Client: The target is the flagellar protein FlaF from Novispirillaceae, or possibly one domain of it.

Target sequence: MIQPGDPRKTEAWALMQAAVRMKLAQDSGDFDQMRTALRLNWRLWTILQSDLLEPDCPVPPDLRANMLSLSNFVDRQAVAFMANPDARLLDTLISINREISAGLSTTDESSSASGDASEVAVSSGHNVQT

Starting minibinder: SFREAARAFYKSFSPEEVALLIENKEEDIEELEELIESGGESELYAGMTPEELREKLASVQAVYAEVIQ

Folding the sequences together gives this model.
């Protein structure tokens, strides 16, 4: 595994790995494996949350608030799983990690200079209207 | 502040739920300490030196001491 030179790509990689582990555990049907994978994801989000709560956090306020809201949801789901294990509680955690990982990975590429990369502009998820 | 919002969030948990949260955070601390002792190699923390992991551990402890009472 190559060492990270960009903190956002390191976080994106870690979030995706946690999602993969939760999915594999879910598919196994083994609740001990699910608990282990959940605990690993919860630890990752705990560290992210603590960083976001530091006074000198450099993350822009809107994104910071959104990430903190997601970390609160992770806390809720993890507590729910530990109190009453249910494989379905992993579904939303897996989705959150995949979406945040994708967002962190694509931020650099989607802001490329104004060339003639029209296919990139069309893939933004809404039709360009002006 | 964001820390005031976090305090309010954790206050919304029942005492039993808070006990689970505290137990989990203590287990996180123990696992980070074991990772540091083993040389700091973990897929989820790739690239973090033992010194960086110790700083994270201290930060996590300080934040949660403030926001979970």
């Amino acid at each position: 595994m190559i060492q990270p030179g960009d903190p956002r790509k390191t976080e994106a990689w870690a979030l995706m790995q946690a999602a993969v582990r939760m999915k594999l555990a879910q598919d196994s049907g083994d609740f001990d494996q699910m608990r282990t994978a959940l605990r690993l994801n919860w630890r990752l989000w705990t560290i992210l949350q603590s960083d976001l709560l530091e006074p000198d956090c450099p993350v822009p306020p809107d994104l910071r608030a959104n990430m903190l809201s997601l970390s609160n949801f992770v806390d809720r789901q993890a507590v729910a799983f530990m109190a009453n294990p249910d494989a379905r509680l992993l579904d939303t955690l897996i989705s959150i990690n995949r979406e945040i990982s994708a967002g962190l990975s694509t931020t650099d590429e989607s802001s490329s200079a104004s060339g003639d990369a029209s296919e990139v502009a069309v893939s933004s998820g809404h039709n360009v209207q002006t | 502040s964001f820390r005031e919002a976090a305090r309010a969030f954790y206050k919304s948990f029942s005492p039993e739920e808070v006990a689970l949260l505290i137990e989990n955070k203590e287990e996180d601390i123990e696992e980070l300490e074991e990772l540091i002792e083993s040389g700091g190699e973990s897929e989820l923390y790739a690239g973090m030196t033992p010194e960086e992991l110790r700083e994270k551990l201290a930060s996590v402890q300080a934040v949660y001491a403030e926001v979970i009472q």

Consultant: Every structure and outcome here is a computed prediction, and none comes from measurement.

Client: In the binder, Phe9 on helix 1 lies against target Asn72, Asp75 and Arg76, and Glu17 on helix 2 meets target Val79. Does the F9I/E17F variant bind less well than the starting design?

Consultant: Yes, far less well by prediction, so the starting design stays. The variant has no reliable placement on the target, so its contacts are unknown. Isoleucine may cover that patch less well than a flat ring, but either substitution could be responsible.

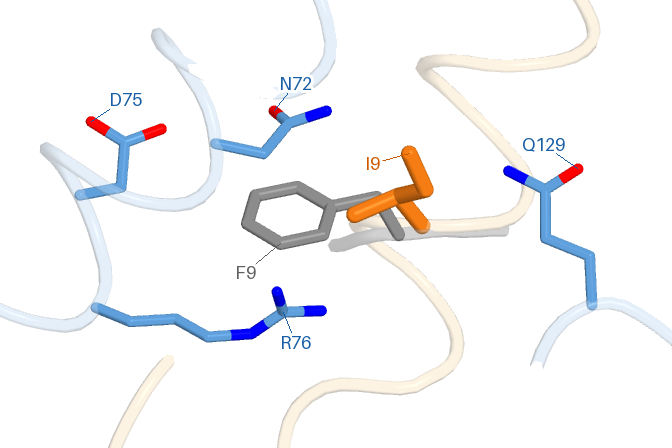
F9I beside target Asn72, Asp75 and Arg76, with the old side chain gray, the new one orange and target residues blue. In every panel, a dashed line is a polar contact in that particular model; the discussion ignores those that don't recur across predictions.

Client: Binder Asn24 on helix 2 hydrogen-bonds to target Arg39 and touches it and Trp42, while binder loop residue Ala46 grazes target Thr10. True or false: N24D/A46P would cost some binding.

Consultant: False; predicted binding improves, and both substitutions are carried forward. Asp24 keeps only the Trp42 contact in this model, and Pro46 rests on target Trp13. Proline may stiffen the loop while meeting the aromatic ring, and an acid may suit the nearby arginine, but their effects cannot be separated.

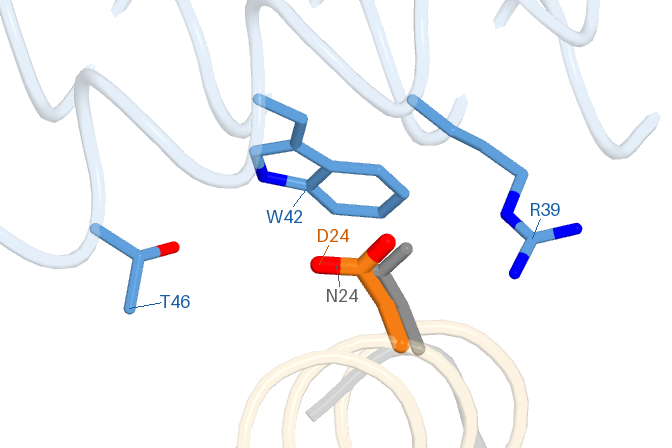
N24D with target Arg39, Trp42 and Thr46.

Client: Binder Phe2 on helix 1 sits against target Arg64, Ala65 and Leu68, and binder Glu17 against target Val79. Would F2L/E17Q strengthen the grip?

Consultant: No, the modelled grip weakens, and the pair is dropped. Gln17 still reaches Val79, but Leu2 loses Ala65. Binder Arg3 also leaves target Leu53, and binder Leu20 leaves target Met82 and Ala83. The pair may loosen both ends of the interface.

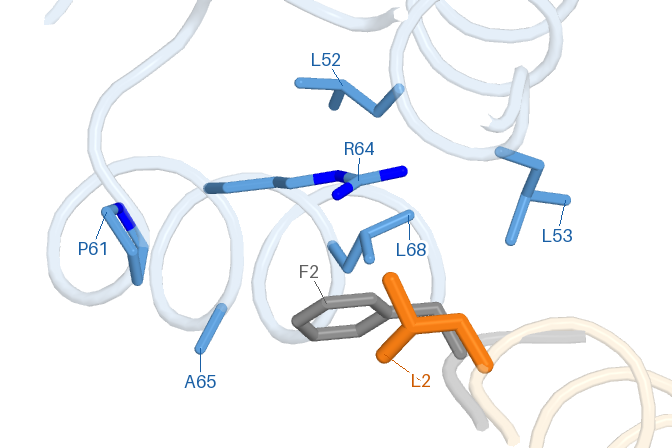
F2L with target Arg64, Ala65 and Leu68.

Client: Binder Glu66 on helix 3 has no consistent target contact. Is E66I worth pursuing for binding?

Consultant: Yes, it is predicted to bind better and joins the best design so far. Ile66 only brushes target Leu53. Among other shifts, binder Ser59 gains contact with target Ile47 and a backbone hydrogen bond to Ser50. Binder Asp28 gains a salt bridge to target Arg43, while binder Lys25 loses its bridge to target Asp75. A nonpolar residue probably suits Leu53 better than an acid, though so light a touch hardly explains the whole gain.

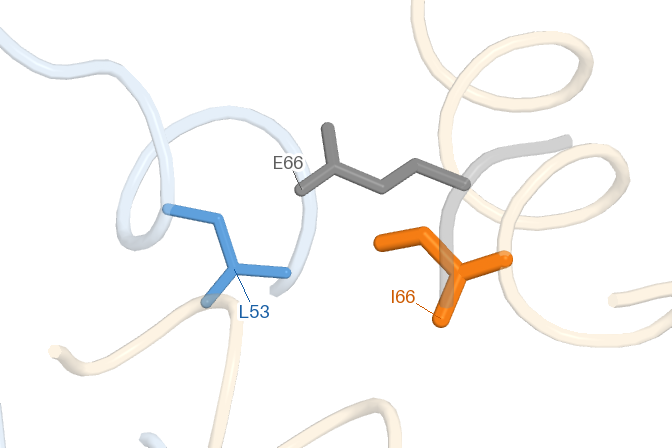
E66I with target Leu53.

Client: Binder Val60 on helix 3 rests on target Thr46 and Ile47. Does V60I bind less well than the best design so far?

Consultant: No, about as well by prediction, and valine stays. Ile60 keeps both contacts and reaches target Arg43, so there seems to be room for the extra carbon but little reward.

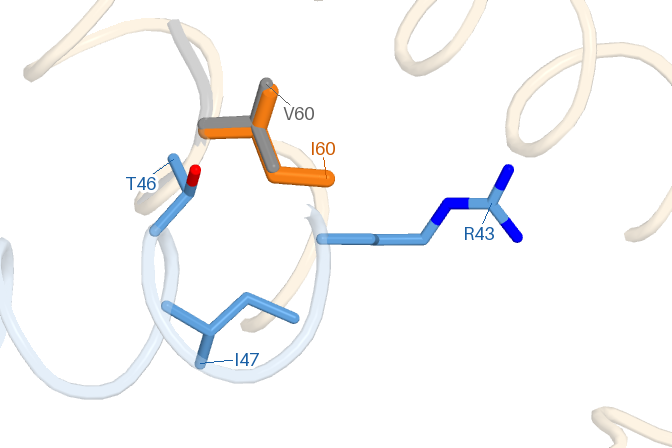
V60I with target Arg43, Thr46 and Ile47.

Client: Binder Glu17 touches target Val79, and binder Asp24 now forms a salt bridge with target Arg39 while lying against Trp42. True or false: E17D/D24M would cost some binding.

Consultant: True, predicted binding falls, and neither is kept. Asp17 retains Val79. Met24 touches Arg39 and Trp42, with a backbone hydrogen bond replacing the salt bridge. Binder Phe13, Leu20 and Glu27 lose their packing against target Val79, Ala83 and Arg39, respectively. That wider disturbance may matter more than the missing charge.

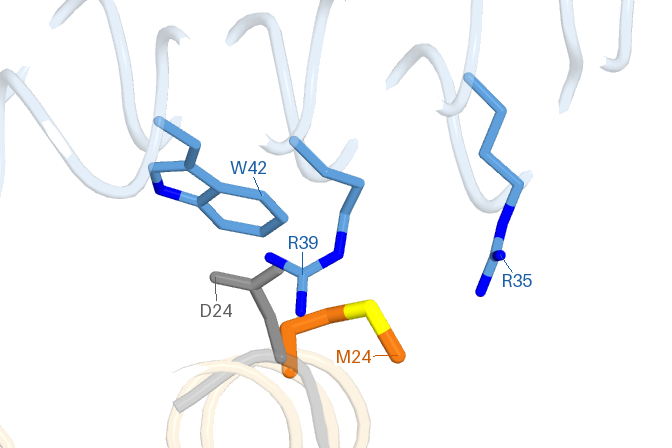
D24M with target Arg35, Arg39 and Trp42.

Client: Binder Glu27 on helix 2 lies along target Arg39 and pairs with its charge. Would E27Q strengthen the grip?

Consultant: No, computed binding stays roughly where it is, and Glu27 remains. Gln27 keeps the contact and forms a hydrogen bond instead. Neighboring binder acids probably balance Arg39 well enough.

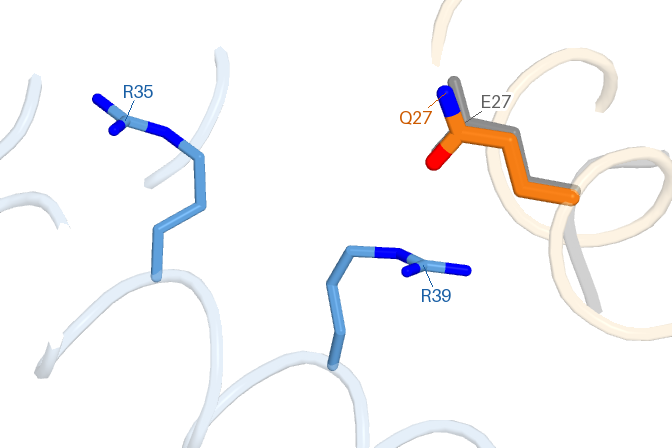
E27Q with target Arg35 and Arg39.

Client: On binder helix 3, Val63 contacts target Thr46, Gln49 and Ser50, and Ile66 skims target Leu53. Is V63I/I66F worth pursuing?

Consultant: Not for binding, which is predicted to be about unchanged, so neither is adopted. Ile63 keeps the same partners, and Phe66 meets Leu53 more fully. Extra bulk here appears to be accommodated without adding much.

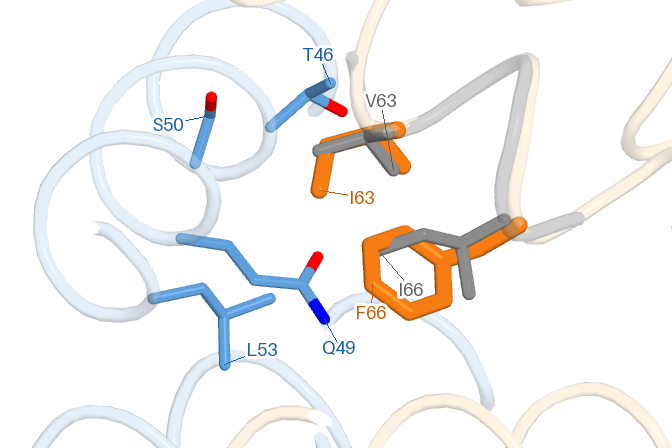
V63I/I66F with target Thr46, Gln49, Ser50 and Leu53.

Client: Binder Ala62 on helix 3 just reaches target Ser50. Does A62G bind less well than the best design so far?

Consultant: No, it is expected to bind about as well, and alanine stays. Gly62 has no lasting target contact, suggesting that the methyl group contributes little.

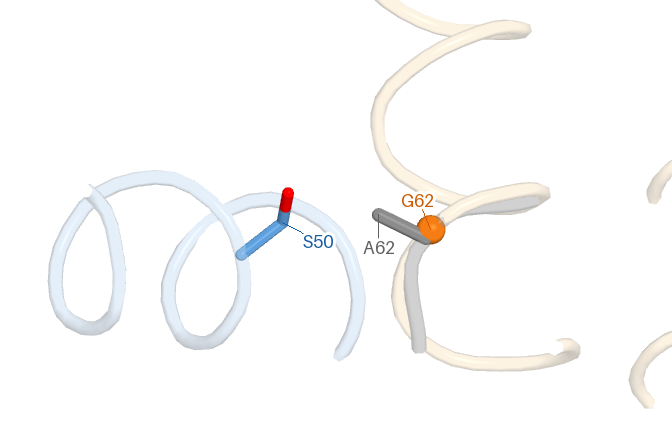
A62G with target Ser50.

Client: Binder Asp24 pairs with target Arg39 and touches Trp42, while binder Val60 meets target Thr46 and Ile47. True or false: D24A/V60L would cost some binding.

Consultant: False; modelled binding is retained, though the pair is not adopted. Ala24 keeps Trp42 and makes a backbone hydrogen bond to Arg39, while Leu60 keeps valine's partners. The salt bridge at 24 looks dispensable, unless the leucine compensates.

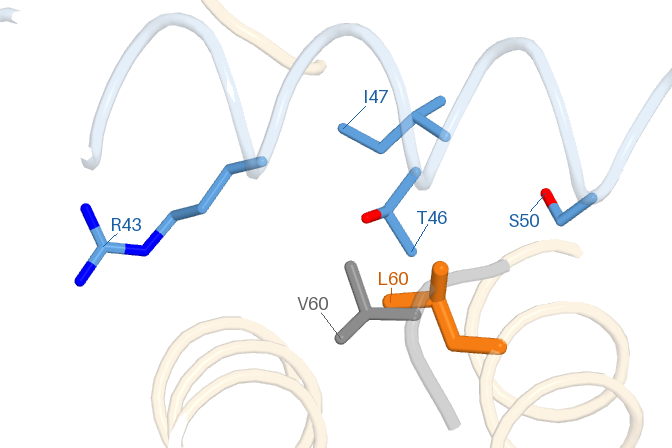
V60L with target Arg43, Thr46, Ile47 and Ser50.

Client: Binder Phe9 covers target Asn72, Asp75 and Arg76, and binder Leu21 on helix 2 sits against target Trp42 and Val79. Would F9D/L21R strengthen the grip?

Consultant: No, the predicted grip weakens, and both are discarded. Asp9 forms a salt bridge with Arg76 and Arg21 forms one with Asp75, but binder Tyr10 loses its hydrogen bond and packing with Asp75. Charged groups must shed water to pair, and these bridges may not repay that cost plus the lost aromatic contacts.

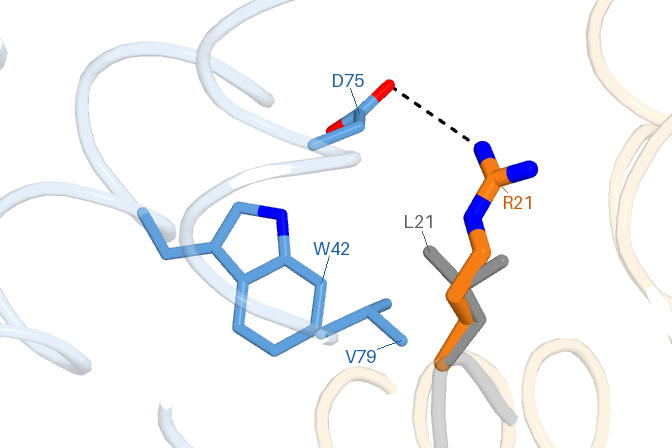
L21R with target Trp42, Asp75 and Val79.

Client: Binder Arg3 on helix 1 leans on target Leu53. Is R3S worth pursuing?

Consultant: Not for binding; the prediction is about the same, and Arg3 stays. Ser3 only grazes Leu53, so the long side chain probably adds little.

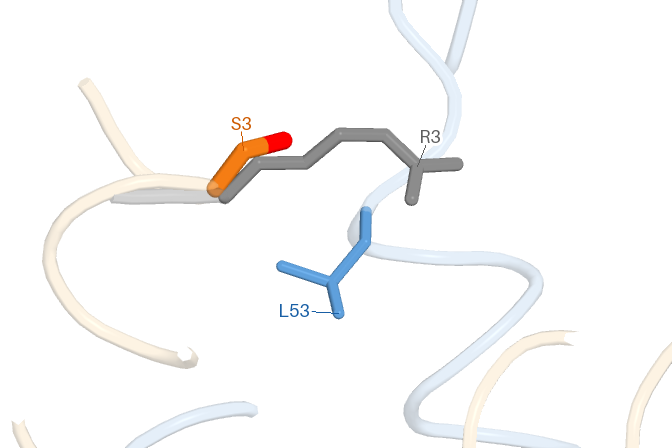
R3S with target Leu53.

Client: Binder Phe2 contacts target Arg64, Ala65 and Leu68. Does F2Y bind less well than the best design so far?

Consultant: No, computed binding is similar, and Phe2 remains. Tyr2 keeps Arg64 and Leu68 but loses Ala65, as leucine does. Losing Ala65 alone is therefore unlikely to explain F2L/E17Q. An aromatic ring may be what counts, though no variant isolates the leucine.

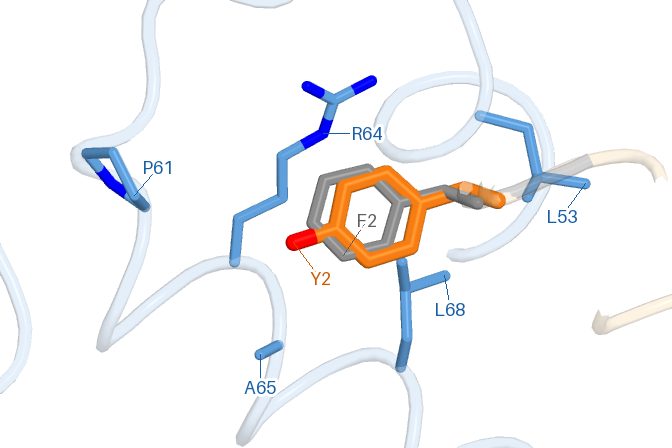
F2Y with target Arg64, Ala65 and Leu68.

Client: On binder helix 2, Leu21 meets target Trp42 and Val79, and Leu32 lightly touches target Arg43. True or false: L21I/L32Q would cost some binding.

Consultant: True, the predicted loss is large, and both leucines stay. Ile21 keeps the same partners, while Gln32 has no regular target contact. Binder Glu27 and Asp28 lose interactions with target Arg39, and binder Leu20 loses target Ala83. The contacts do not clearly explain so large a drop. Branching near the backbone at 21 or polarity at 32 might unsettle helix 2.

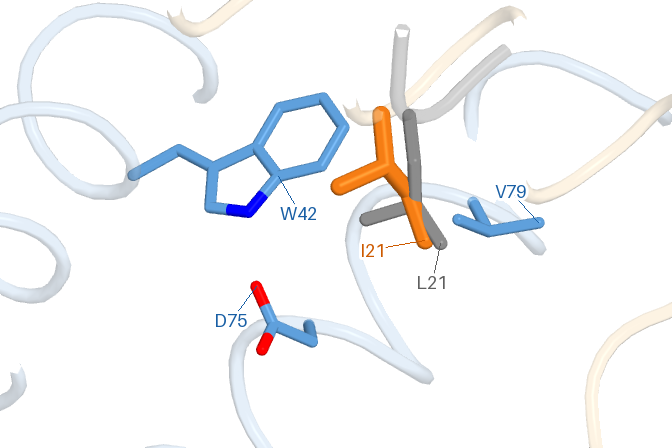
L21I with target Trp42, Asp75 and Val79.

Client: Binder Glu31 on helix 2 forms salt bridges with target Arg39 and Arg43. Would E31R strengthen the grip?

Consultant: No, predicted binding stays roughly level, and Glu31 is kept. Arg31 lies against Arg43 despite their like charges. Perhaps the remaining acids on helix 2 offset the repulsion.

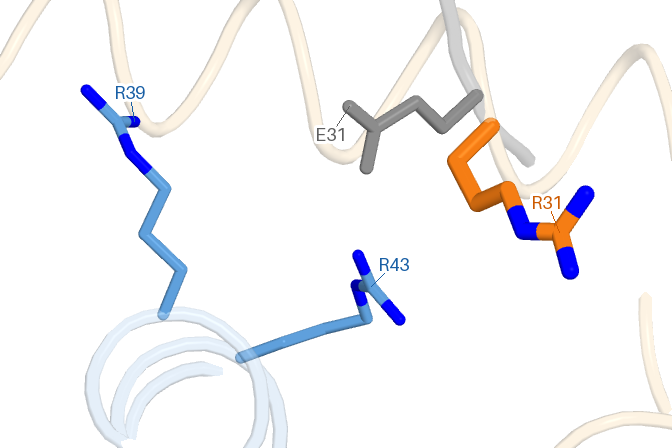
E31R with target Arg39 and Arg43.

Client: On binder helix 3, Lys56 touches target Ile47, and Val63 meets target Thr46, Gln49 and Ser50. Is K56E/V63I worth pursuing?

Consultant: Not for binding, which is essentially unchanged in the model, so neither is kept. Both new side chains retain those partners. Position 56 probably meets Ile47 through its carbon chain, which either residue supplies.

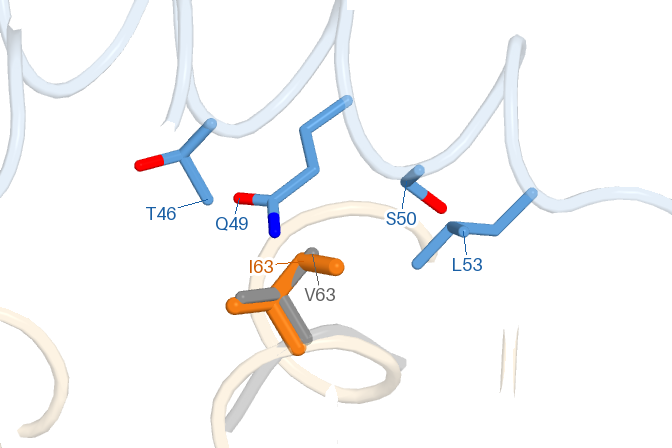
V63I with target Thr46, Gln49, Ser50 and Leu53.

Client: Binder Phe13, in the loop after helix 1, lies against target Arg76 and Val79. Does F13D bind less well than the best design so far?

Consultant: Yes, it is predicted to bind far less well, and Phe13 stays. No dependable bound arrangement emerges. The ring probably covers Val79 and the carbon stem of Arg76, a job a small acid cannot do even beside a positive charge.

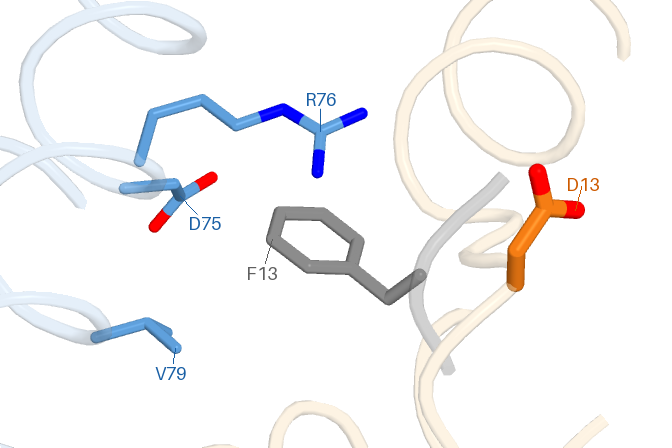
F13D laid onto the earlier design's pose, with target Asp75, Arg76 and Val79.

Client: Binder Glu17 rests on target Val79. True or false: E17G would cost some binding.

Consultant: False; predicted binding holds, though Glu17 is retained. Gly17 scarcely reaches Val79, so the side chain seems to contribute little. That casts suspicion on the partner substitutions in the earlier pairs, without proving every residue at 17 harmless.

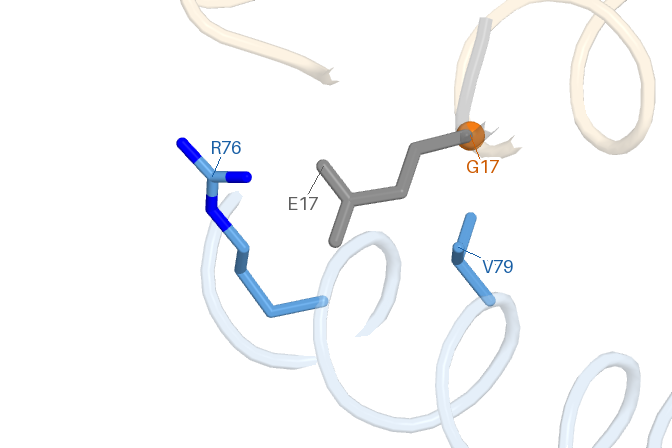
E17G with target Arg76 and Val79.

Client: Binder loop residue Glu43 touches target Arg21 and Leu40, forming a salt bridge with the arginine. Would E43Q strengthen the grip?

Consultant: No, expected binding is about the same, and Glu43 stays. Gln43 still touches Arg21 but loses the bridge and Leu40, suggesting that neither is essential.

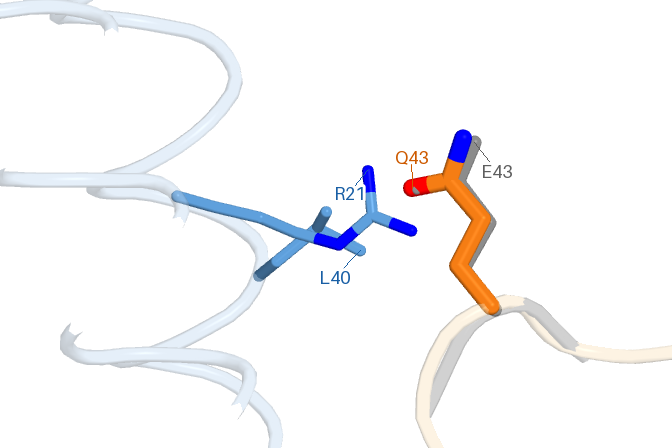
E43Q with target Arg21 and Leu40.

Client: Which design is best overall?

Consultant: The one carrying N24D/A46P/E66I, which is predicted to bind far better than the start and has a confidently modelled interface.

Final sequence: SFREAARAFYKSFSPEEVALLIEDKEEDIEELEELIESGGESELYPGMTPEELREKLASVQAVYAIVIQ

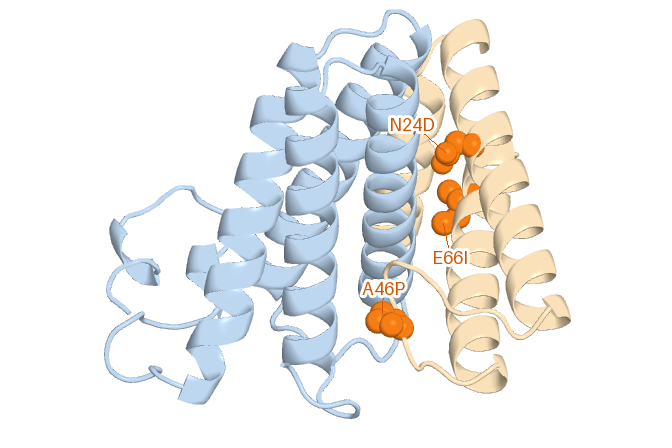
The final complex, with the target pale blue, the binder pale orange and the N24D/A46P/E66I side chains as orange spheres.

Client: What does this target want from a binder?

Consultant: The predictions favor nonpolar cover around target Trp42, Arg76 and Val79. An aromatic ring at binder position 13 has the clearest support. Paired substitutions also argue, less directly, for keeping binder Phe9, Leu21 and Leu32, and a ring at position 2. Binder Tyr10 hydrogen-bonds to target Gln49 and Asp75, though no variant tests it.

They also favor a hydrophobic residue at binder position 66, near target Leu53, and binder Asp24 together with Pro46, which meets target Trp13. Binder positions 60 and 63 suit medium aliphatic side chains, with no evident gain from extra bulk. The binder's acids at 24, 27, 28 and 31 complement target Arg39 and Arg43, although the individual bridges from 24, 27 and 31 appear expendable. Above all, the predictions argue against trading hydrophobic anchors for charged residues, even where a salt bridge is within reach.